Tuning a nanobody against a UspA domain

The surface this nanobody covers takes in an exposed strand, a leucine-rich loop and parts of nearby helices. It belongs to a UspA domain-containing protein from an unclassified Imperialibacter. All structures here are computed, and every change in binding is a prediction rather than a measurement.

Target: MKTILVPADFTSNTIKVAQEAVQAFECDIRLLFVHAFNMPDSEQDLLFGSYRNENRKYVSPEFLKELEDLKDVFSYKVKNVIVDFFYGTTPMLFSSYLDYYDVSLIVYSSEQSFGDLSANSVDMRTLIRQSECKSVDIDSSAIFQSLSTPFARI

Starting nanobody: QVQLQESGGGLVQAGGSLRLSCAASGTIFRIDAMGWYRQAPGKERELVASIMIGGITNYADSVKGRFTISRDNAKNTVYLQMNSLKPEDTAVYYCAVTVQYSSLDPSYEDYWGQGTQVTVSS

The two are predicted to dock like this:
Amino acid sequence: MKTILVPADFTSNTIKVAQEAVQAFECDIRLLFVHAFNMPDSEQDLLFGSYRNENRKYVSPEFLKELEDLKDVFSYKVKNVIVDFFYGTTPMLFSSYLDYYDVSLIVYSSEQSFGDLSANSVDMRTLIRQSECKSVDIDSSAIFQSLSTPFARI
Amino acid sequence: QVQLQESGGGLVQAGGSLRLSCAASGTIFRIDAMGWYRQAPGKERELVASIMIGGITNYADSVKGRFTISRDNAKNTVYLQMNSLKPEDTAVYYCAVTVQYSSLDPSYEDYWGQGTQVTVSS
């Protein structure tokens, strides 16, 4: 099973990116949708979920419905879906997070706006660029087409 | 519902060691954060140590180099190894965990242990 991280702005564009990633692989997939936030100002805020629960509002019912529809369409391949928040701004913290989930590939779109969701949002393109994890921009069709050819069906 | 089971407290001489344990049980997708707080008589509750799901740790300055926090994700258990104990470490120690119930819902609930007494005699 391959774990694919999809940076999320929680719009239909996030779902489009995930669909492209799923179609590129023939193996079983776990999808991990992640938005990055700055660390909380207080150590107690880090342990107490109530501060972090304010960010839950960015995961709309509309997004979750589209996500469930995607999971249903690809149920033969998509075995697990996780929606998560990453709290950190450094490549070291992000690397530890990627290792925890055993992330195989990051699939993103340059058309996503990762930094505009909240004043506390972190631009995930910066974290991705600085990471050693393999990443693919679906809008760079040559790279994505090269990745998908060995796994795609005609 | 989540239940916390704390153990490992007690009386120890200064310079001694204790190991606290806290096991979480119940219907859980994951435990995001685990940690220990302490409260001495007449003082505010303070963070002692915390550990995130990725293994990132944080310690109060007063315990750095003496205390070590660790977690076993398979057992949903957090440990606090307390070495070189001082009378100033005397307090009730509370386990705290932050729980996520669903993989599709990044929302959390906090749970606290009942507390375990640690007493360090001079």

Numbering runs sequentially along each chain, without an antibody scheme. Every mutation is in the nanobody, whose binding loops are CDR1, CDR2 and CDR3, and each step builds on the running best.

Do glycine 54 to glutamine and threonine 98 to serine enhance affinity over the starting design?

Prediction: yes, enhanced. In CDR2, Gly54 only grazes target Ser96, whereas glutamine reaches target Tyr100 and packs against it. In CDR3, Ser98 gives up threonine's hydrogen bond to the backbone of target Leu47. The added packing may outweigh that loss, though neither mutation is tested alone. Both carry forward.

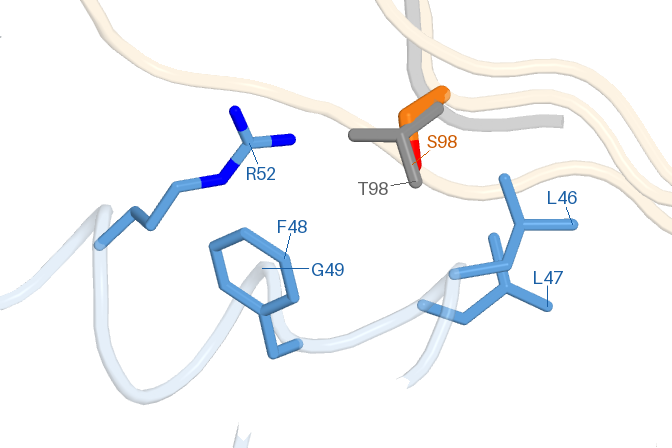
Threonine 98 to serine near target Leu46, Leu47 and Arg52, with the old side chain gray, the new one orange and target residues blue. These views use one predicted model apiece and draw its polar contacts as dashes; some don't hold up in repeat predictions, and the text doesn't count them.

Should serine 98 to phenylalanine with aspartate 105 to glutamate keep, gain or lose binding?

Prediction: likely to lose a great deal. Phe98 presses against target Leu47, Phe48, Gly49 and Arg52, where serine makes little contact. Glu105, also in CDR3, keeps the salt bridge to target Arg56 but loses the packing. The ring may crowd the target's loop.

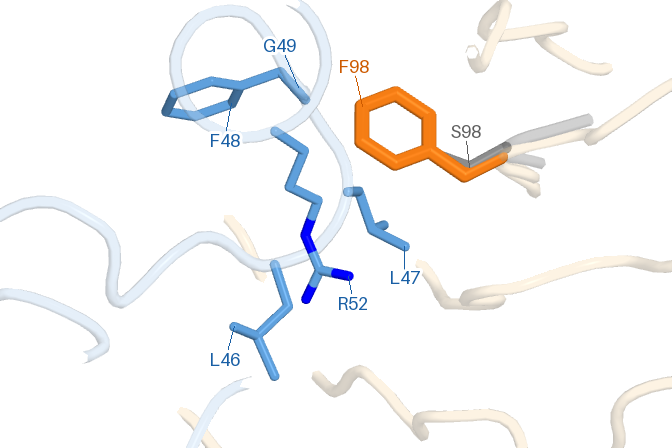
Serine 98 to phenylalanine beside target Leu47, Phe48, Gly49 and Arg52.

With aspartate 32 to valine, serine 103 to asparagine and aspartate 105 to glycine, would the nanobody lose grip?

Prediction: yes, its grip would loosen. Two salt bridges disappear, from CDR1's Asp32 to target Arg52 and from Asp105 to target Arg56. In CDR3, Asn103 keeps backbone pairing with target Val83 but drops serine's hydrogen bond to target Val81 and packing on target Ile82. Any of these losses could matter.

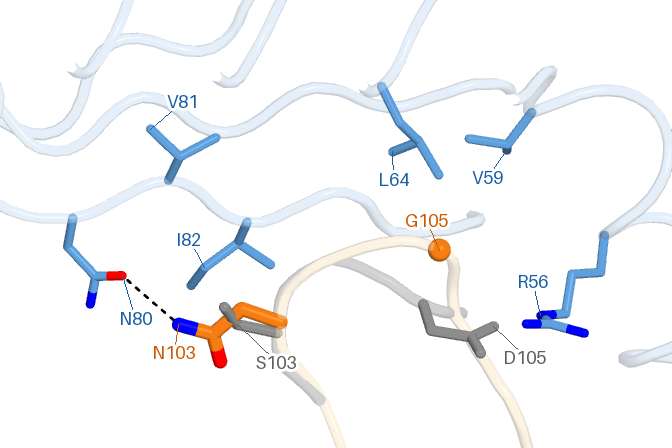
Serine 103 to asparagine and aspartate 105 to glycine near target Arg56, Val81 and Ile82.

Do serine 103 to valine and tyrosine 108 to phenylalanine give tighter binding?

Prediction: no, binding is weaker. Valine packs against the target's strand but has no hydroxyl to bond with its Val81 backbone. In CDR3, Phe108 keeps a backbone hydrogen bond to target Asn53 but stops packing on target Arg52. Either missing hydroxyl may contribute.

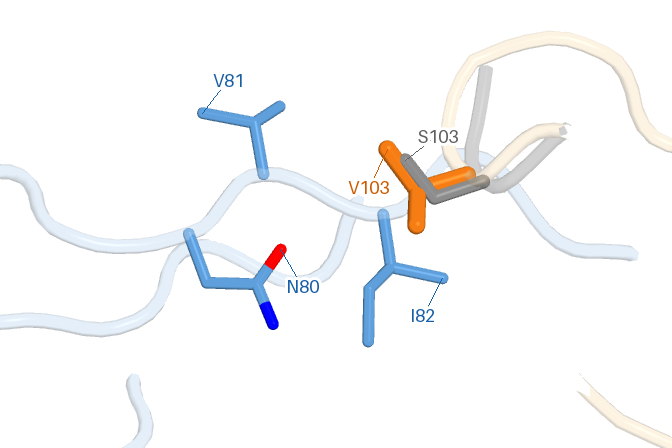
Serine 103 to valine beside target Asn80, Val81 and Ile82.

Is affinity enhanced by aspartate 32 to serine with proline 106 to valine?

Prediction: no, diminished. Ser32 reduces the salt bridge with target Arg52 to a hydrogen bond. Val106, in CDR3, loses proline's contacts with target Val59 and Asp84, and the neighboring Asp105 loses its salt bridge. Proline's rigid ring may help position this loop.

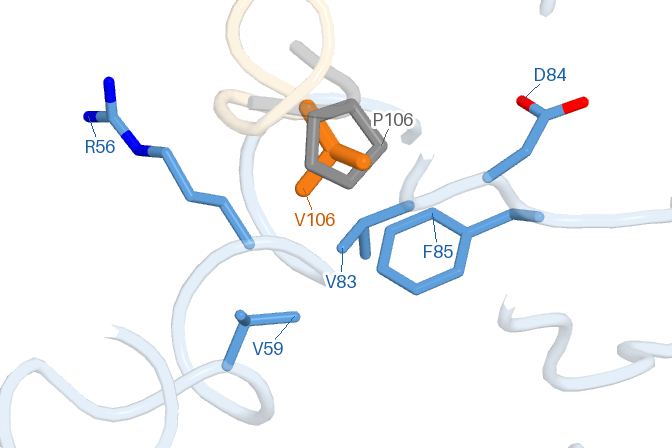
Proline 106 to valine among target Arg56, Val59, Val83 and Phe85.

What happens to binding with glutamine 100 to methionine, serine 103 to proline and proline 106 to leucine?

Prediction: likely to fall sharply. Position 100, in CDR3, has little contact either way. Pro103 lacks both a hydroxyl and a backbone NH, and the hydrogen bonds to the target's strand vanish. Leu106 also misses target Val59 and Asp84.

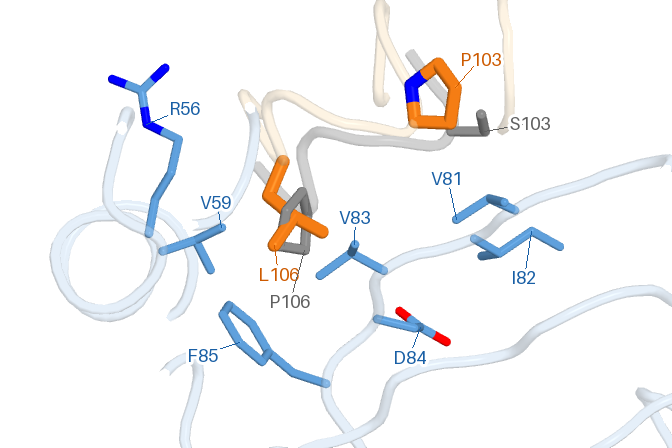
Serine 103 to proline and proline 106 to leucine near target Val59, Val81 and Val83.

Would serine 50 to lysine, serine 103 to phenylalanine and leucine 104 to arginine cost the nanobody its grip?

Prediction: yes, it would loosen greatly. Beforehand, CDR2's Ser50 brushes target Leu46, while Ser103 and Leu104 in CDR3 hold target Val81. The variant yields no reliable model of the complex, so its contacts cannot explain the result.

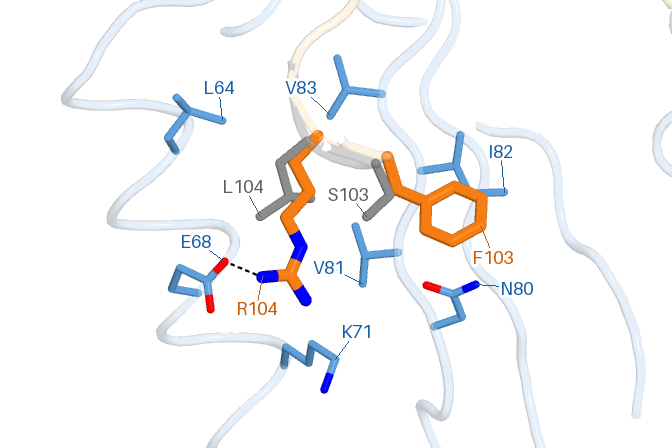
Serine 103 to phenylalanine and leucine 104 to arginine near target Lys71, Val81 and Ile82.

Does the nanobody bind more tightly with serine 103 to tyrosine and serine 107 to glutamate?

Prediction: no, binding is much weaker. Glu107 turns a glancing CDR3 contact into a salt bridge with target Arg56. Tyr103, however, loses the hydrogen bond to target Val81 and the packing on target Ile82. Its hydroxyl probably sits too far out to substitute for serine's.

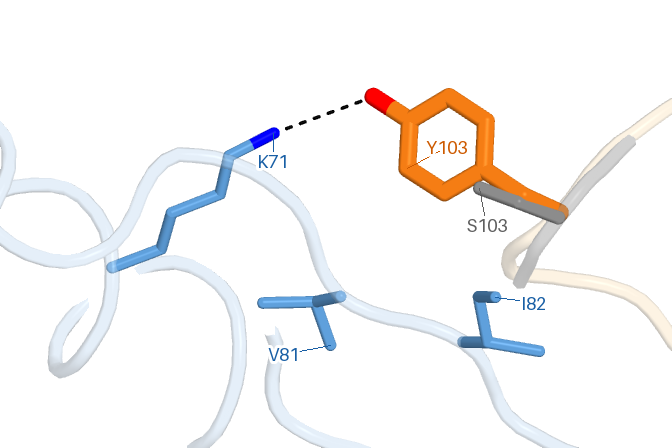
Serine 103 to tyrosine near target Lys71, Val81 and Ile82.

Does aspartate 110 to asparagine enhance affinity?

Prediction: no, comparable. This CDR3 residue trades packing on target Leu47 for packing and a hydrogen bond at target Phe48. Its charge appears dispensable, but the running best stands.

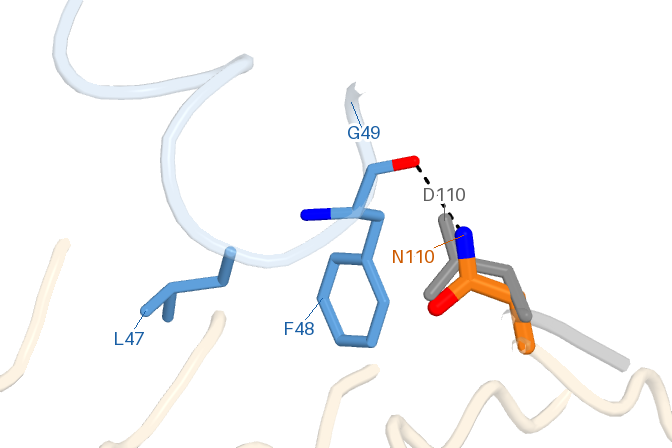
Aspartate 110 to asparagine beside target Leu47, Phe48 and Gly49.

Should glutamine 100 to asparagine keep, gain or lose binding?

Prediction: likely to keep it. Glutamine only skims target Asp84 and the shorter asparagine makes no lasting contact, so there seems little to lose. Glutamine stays.

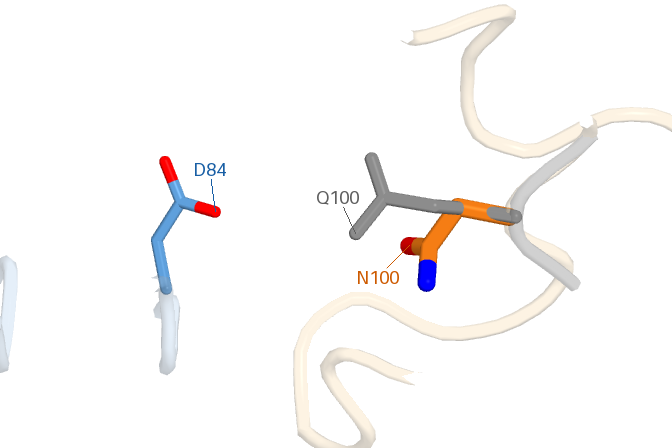
Glutamine 100 to asparagine near target Asp84.

Would proline 106 to phenylalanine weaken the grip?

Prediction: yes, greatly. Phenylalanine retains most of proline's partners but misses target Val59, as valine and leucine do, and the Asp105 salt bridge to target Arg56 breaks. This mutation comes alone, so it argues that the site needs proline's compact shape more than hydrophobic bulk.

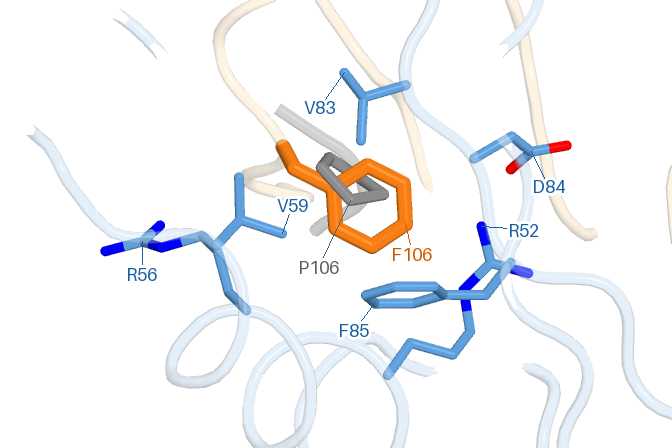
Proline 106 to phenylalanine among target Arg56, Val59, Val83 and Phe85.

Is binding tighter with arginine 30 to methionine, isoleucine 56 to leucine and aspartate 110 to asparagine?

Prediction: yes, it is tighter. In CDR1, Met30 surrenders a salt bridge to target Asp84 and a hydrogen bond to target Tyr101. In CDR2, Leu56 keeps target Leu93 and adds target Met39, while Asn110 packs on target Phe48. Asn110 alone changes little, so the gain probably involves the other two, perhaps through wider hydrophobic contact. All three carry forward.

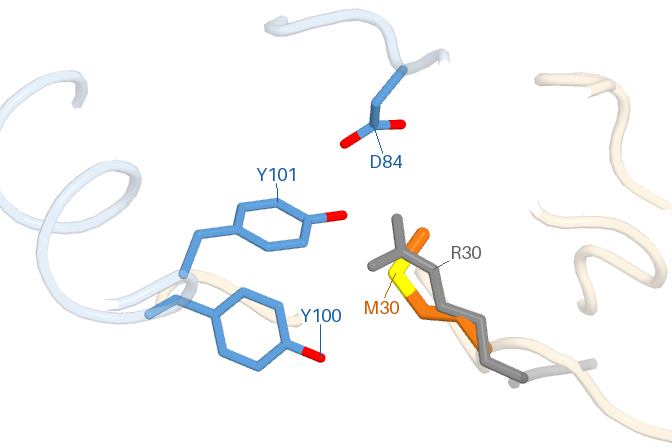
Arginine 30 to methionine near target Asp84, Tyr100 and Tyr101.

Do methionine 52 to phenylalanine, serine 103 to alanine and tyrosine 108 to tryptophan enhance affinity?

Prediction: no, diminished. CDR2's position 52 packs on target Leu46 either way, and Trp108 adds packing on target Leu47 and Asn53. Ala103 loses the hydrogen bond to target Val81, a plausible cost, though the larger rings may also fit poorly.

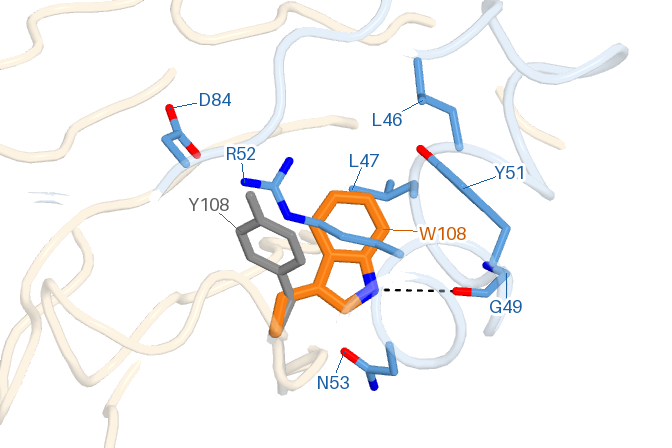
Tyrosine 108 to tryptophan near target Leu47, Arg52 and Asn53.

Should tyrosine 108 to histidine keep, gain or lose binding?

Prediction: likely to lose binding. The backbone bond to target Asn53 survives, but the smaller ring no longer packs on target Arg52. The nanobody's Ser98 loses its hydrogen bond to that arginine, and its Met52 slips off target Leu46. Tyrosine appears to support its surroundings too.

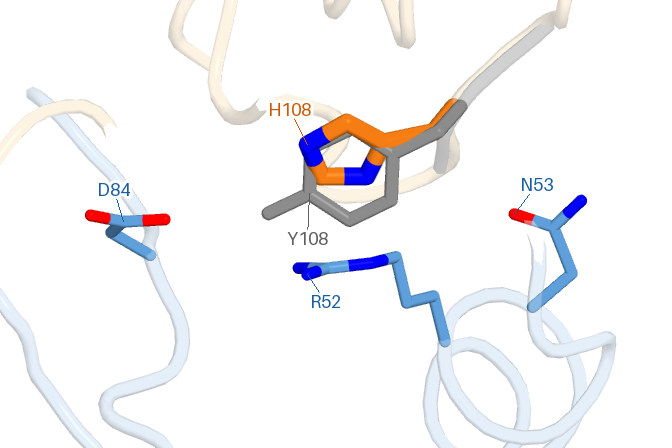
Tyrosine 108 to histidine near target Arg52 and Asn53.

Would isoleucine 53 to threonine, leucine 56 to isoleucine and leucine 104 to glutamate loosen the grip?

Prediction: yes, it would loosen. In CDR2, Thr53 still packs on target Tyr100, but Ile56 gives up target Met39. Glu104 gains a salt bridge to target Lys71 while staying against target Val81. That bridge may not repay the loss of hydrophobic surface.

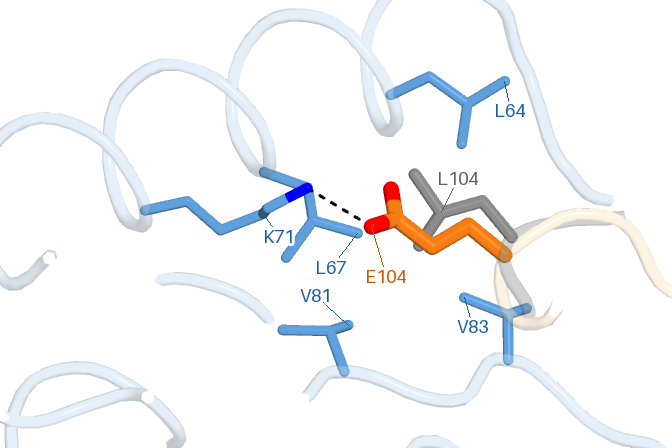
Leucine 104 to glutamate near target Leu67, Lys71 and Val81.

Does tyrosine 101 to arginine make the nanobody bind more tightly?

Prediction: yes, it binds more tightly. This CDR3 tyrosine has no stable contact with the target, and arginine merely grazes target Asn53. The nanobody's Met52 gains packing on target Met39, but the contacts offer no clear explanation. Arg101 carries forward.

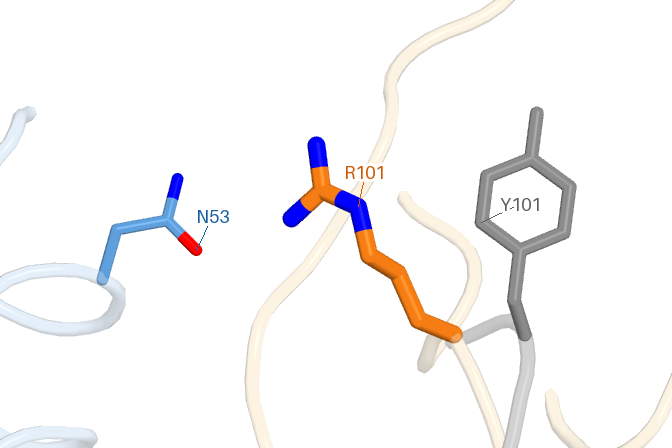
Tyrosine 101 to arginine near target Asn53.

Is affinity enhanced by serine 50 to lysine with asparagine 58 to isoleucine?

Prediction: no, greatly diminished. Lys50 replaces packing on target Leu46 with a hydrogen bond to its backbone and packing on target Leu47. Ile58, also in CDR2, shifts to target Glu43, losing target Leu46 and a hydrogen bond to the backbone of target Gln44. The target's loop may prefer the smaller polar pair.

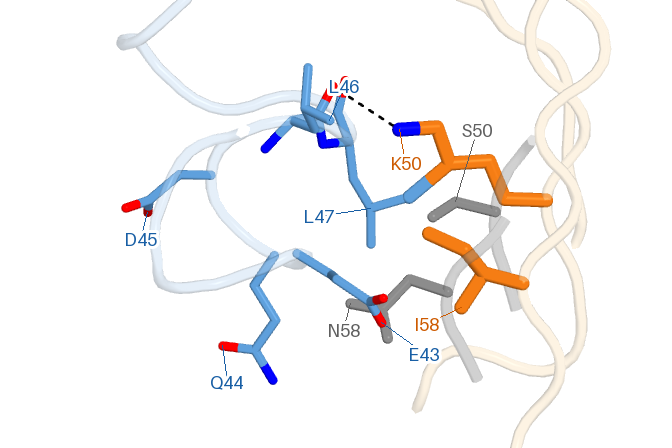
Serine 50 to lysine and asparagine 58 to isoleucine beside target Glu43, Gln44, Leu46 and Leu47.

How does binding fare with glutamine 100 to valine and proline 106 to tryptophan?

Prediction: likely to drop steeply. In the running best, Gln100 now bonds to the backbone of target Val83, which a valine side chain cannot do, and Pro106 fills its usual site. The variant cannot be placed on the target with confidence, though the result fits the other proline replacements.

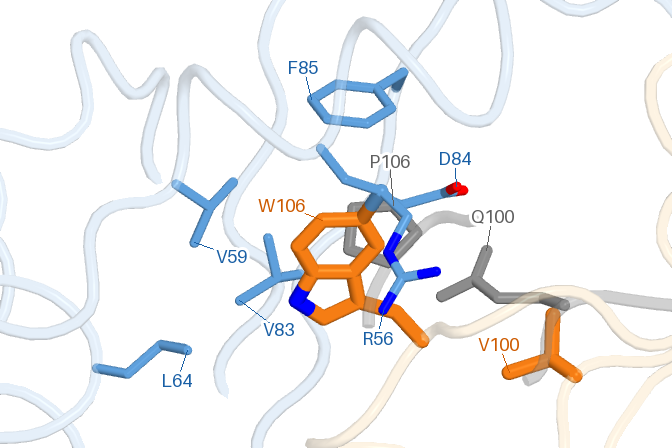
Glutamine 100 to valine and proline 106 to tryptophan near target Val59, Val83 and Phe85.

The overall best carries Met30, Gln54, Leu56, Ser98, Arg101 and Asn110. It is predicted to bind far better than the start, with a confidently modelled interface.

Final nanobody: QVQLQESGGGLVQAGGSLRLSCAASGTIFMIDAMGWYRQAPGKERELVASIMIQGLTNYADSVKGRFTISRDNAKNTVYLQMNSLKPEDTAVYYCAVSVQRSSLDPSYENYWGQGTQVTVSS

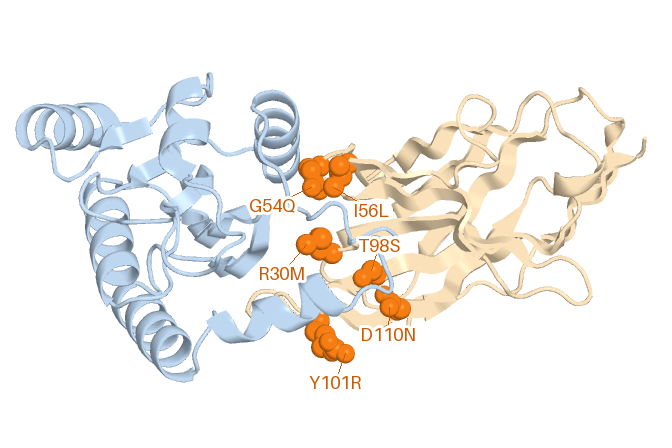
The final complex, with the target pale blue, the nanobody pale orange and side chains that differ from the start as orange spheres.

The predictions favor a CDR3 that pairs with the target's strand. Ser103 bonds to the backbone at target Val81 and Val83, and Pro106 nestles among target Arg56, Val59, Val83 and Phe85. Every variant replacing either is predicted to be weaker, although only proline is tested alone. The target's Arg52 and Arg56 seem to want the acidic Asp32 and Asp105, with Tyr108 lying against the first arginine.

Beside the target's leucine-rich loop, the models favor small polar residues at nanobody positions 50, 58 and 98. They also favor Leu56 against target Met39, Gln54 reaching target Phe86, Leu93 and Tyr97, and arginine over tyrosine at 101. They argue against bulk at 50, 98, 103 and 106, and against trading a close fit for an extra salt bridge.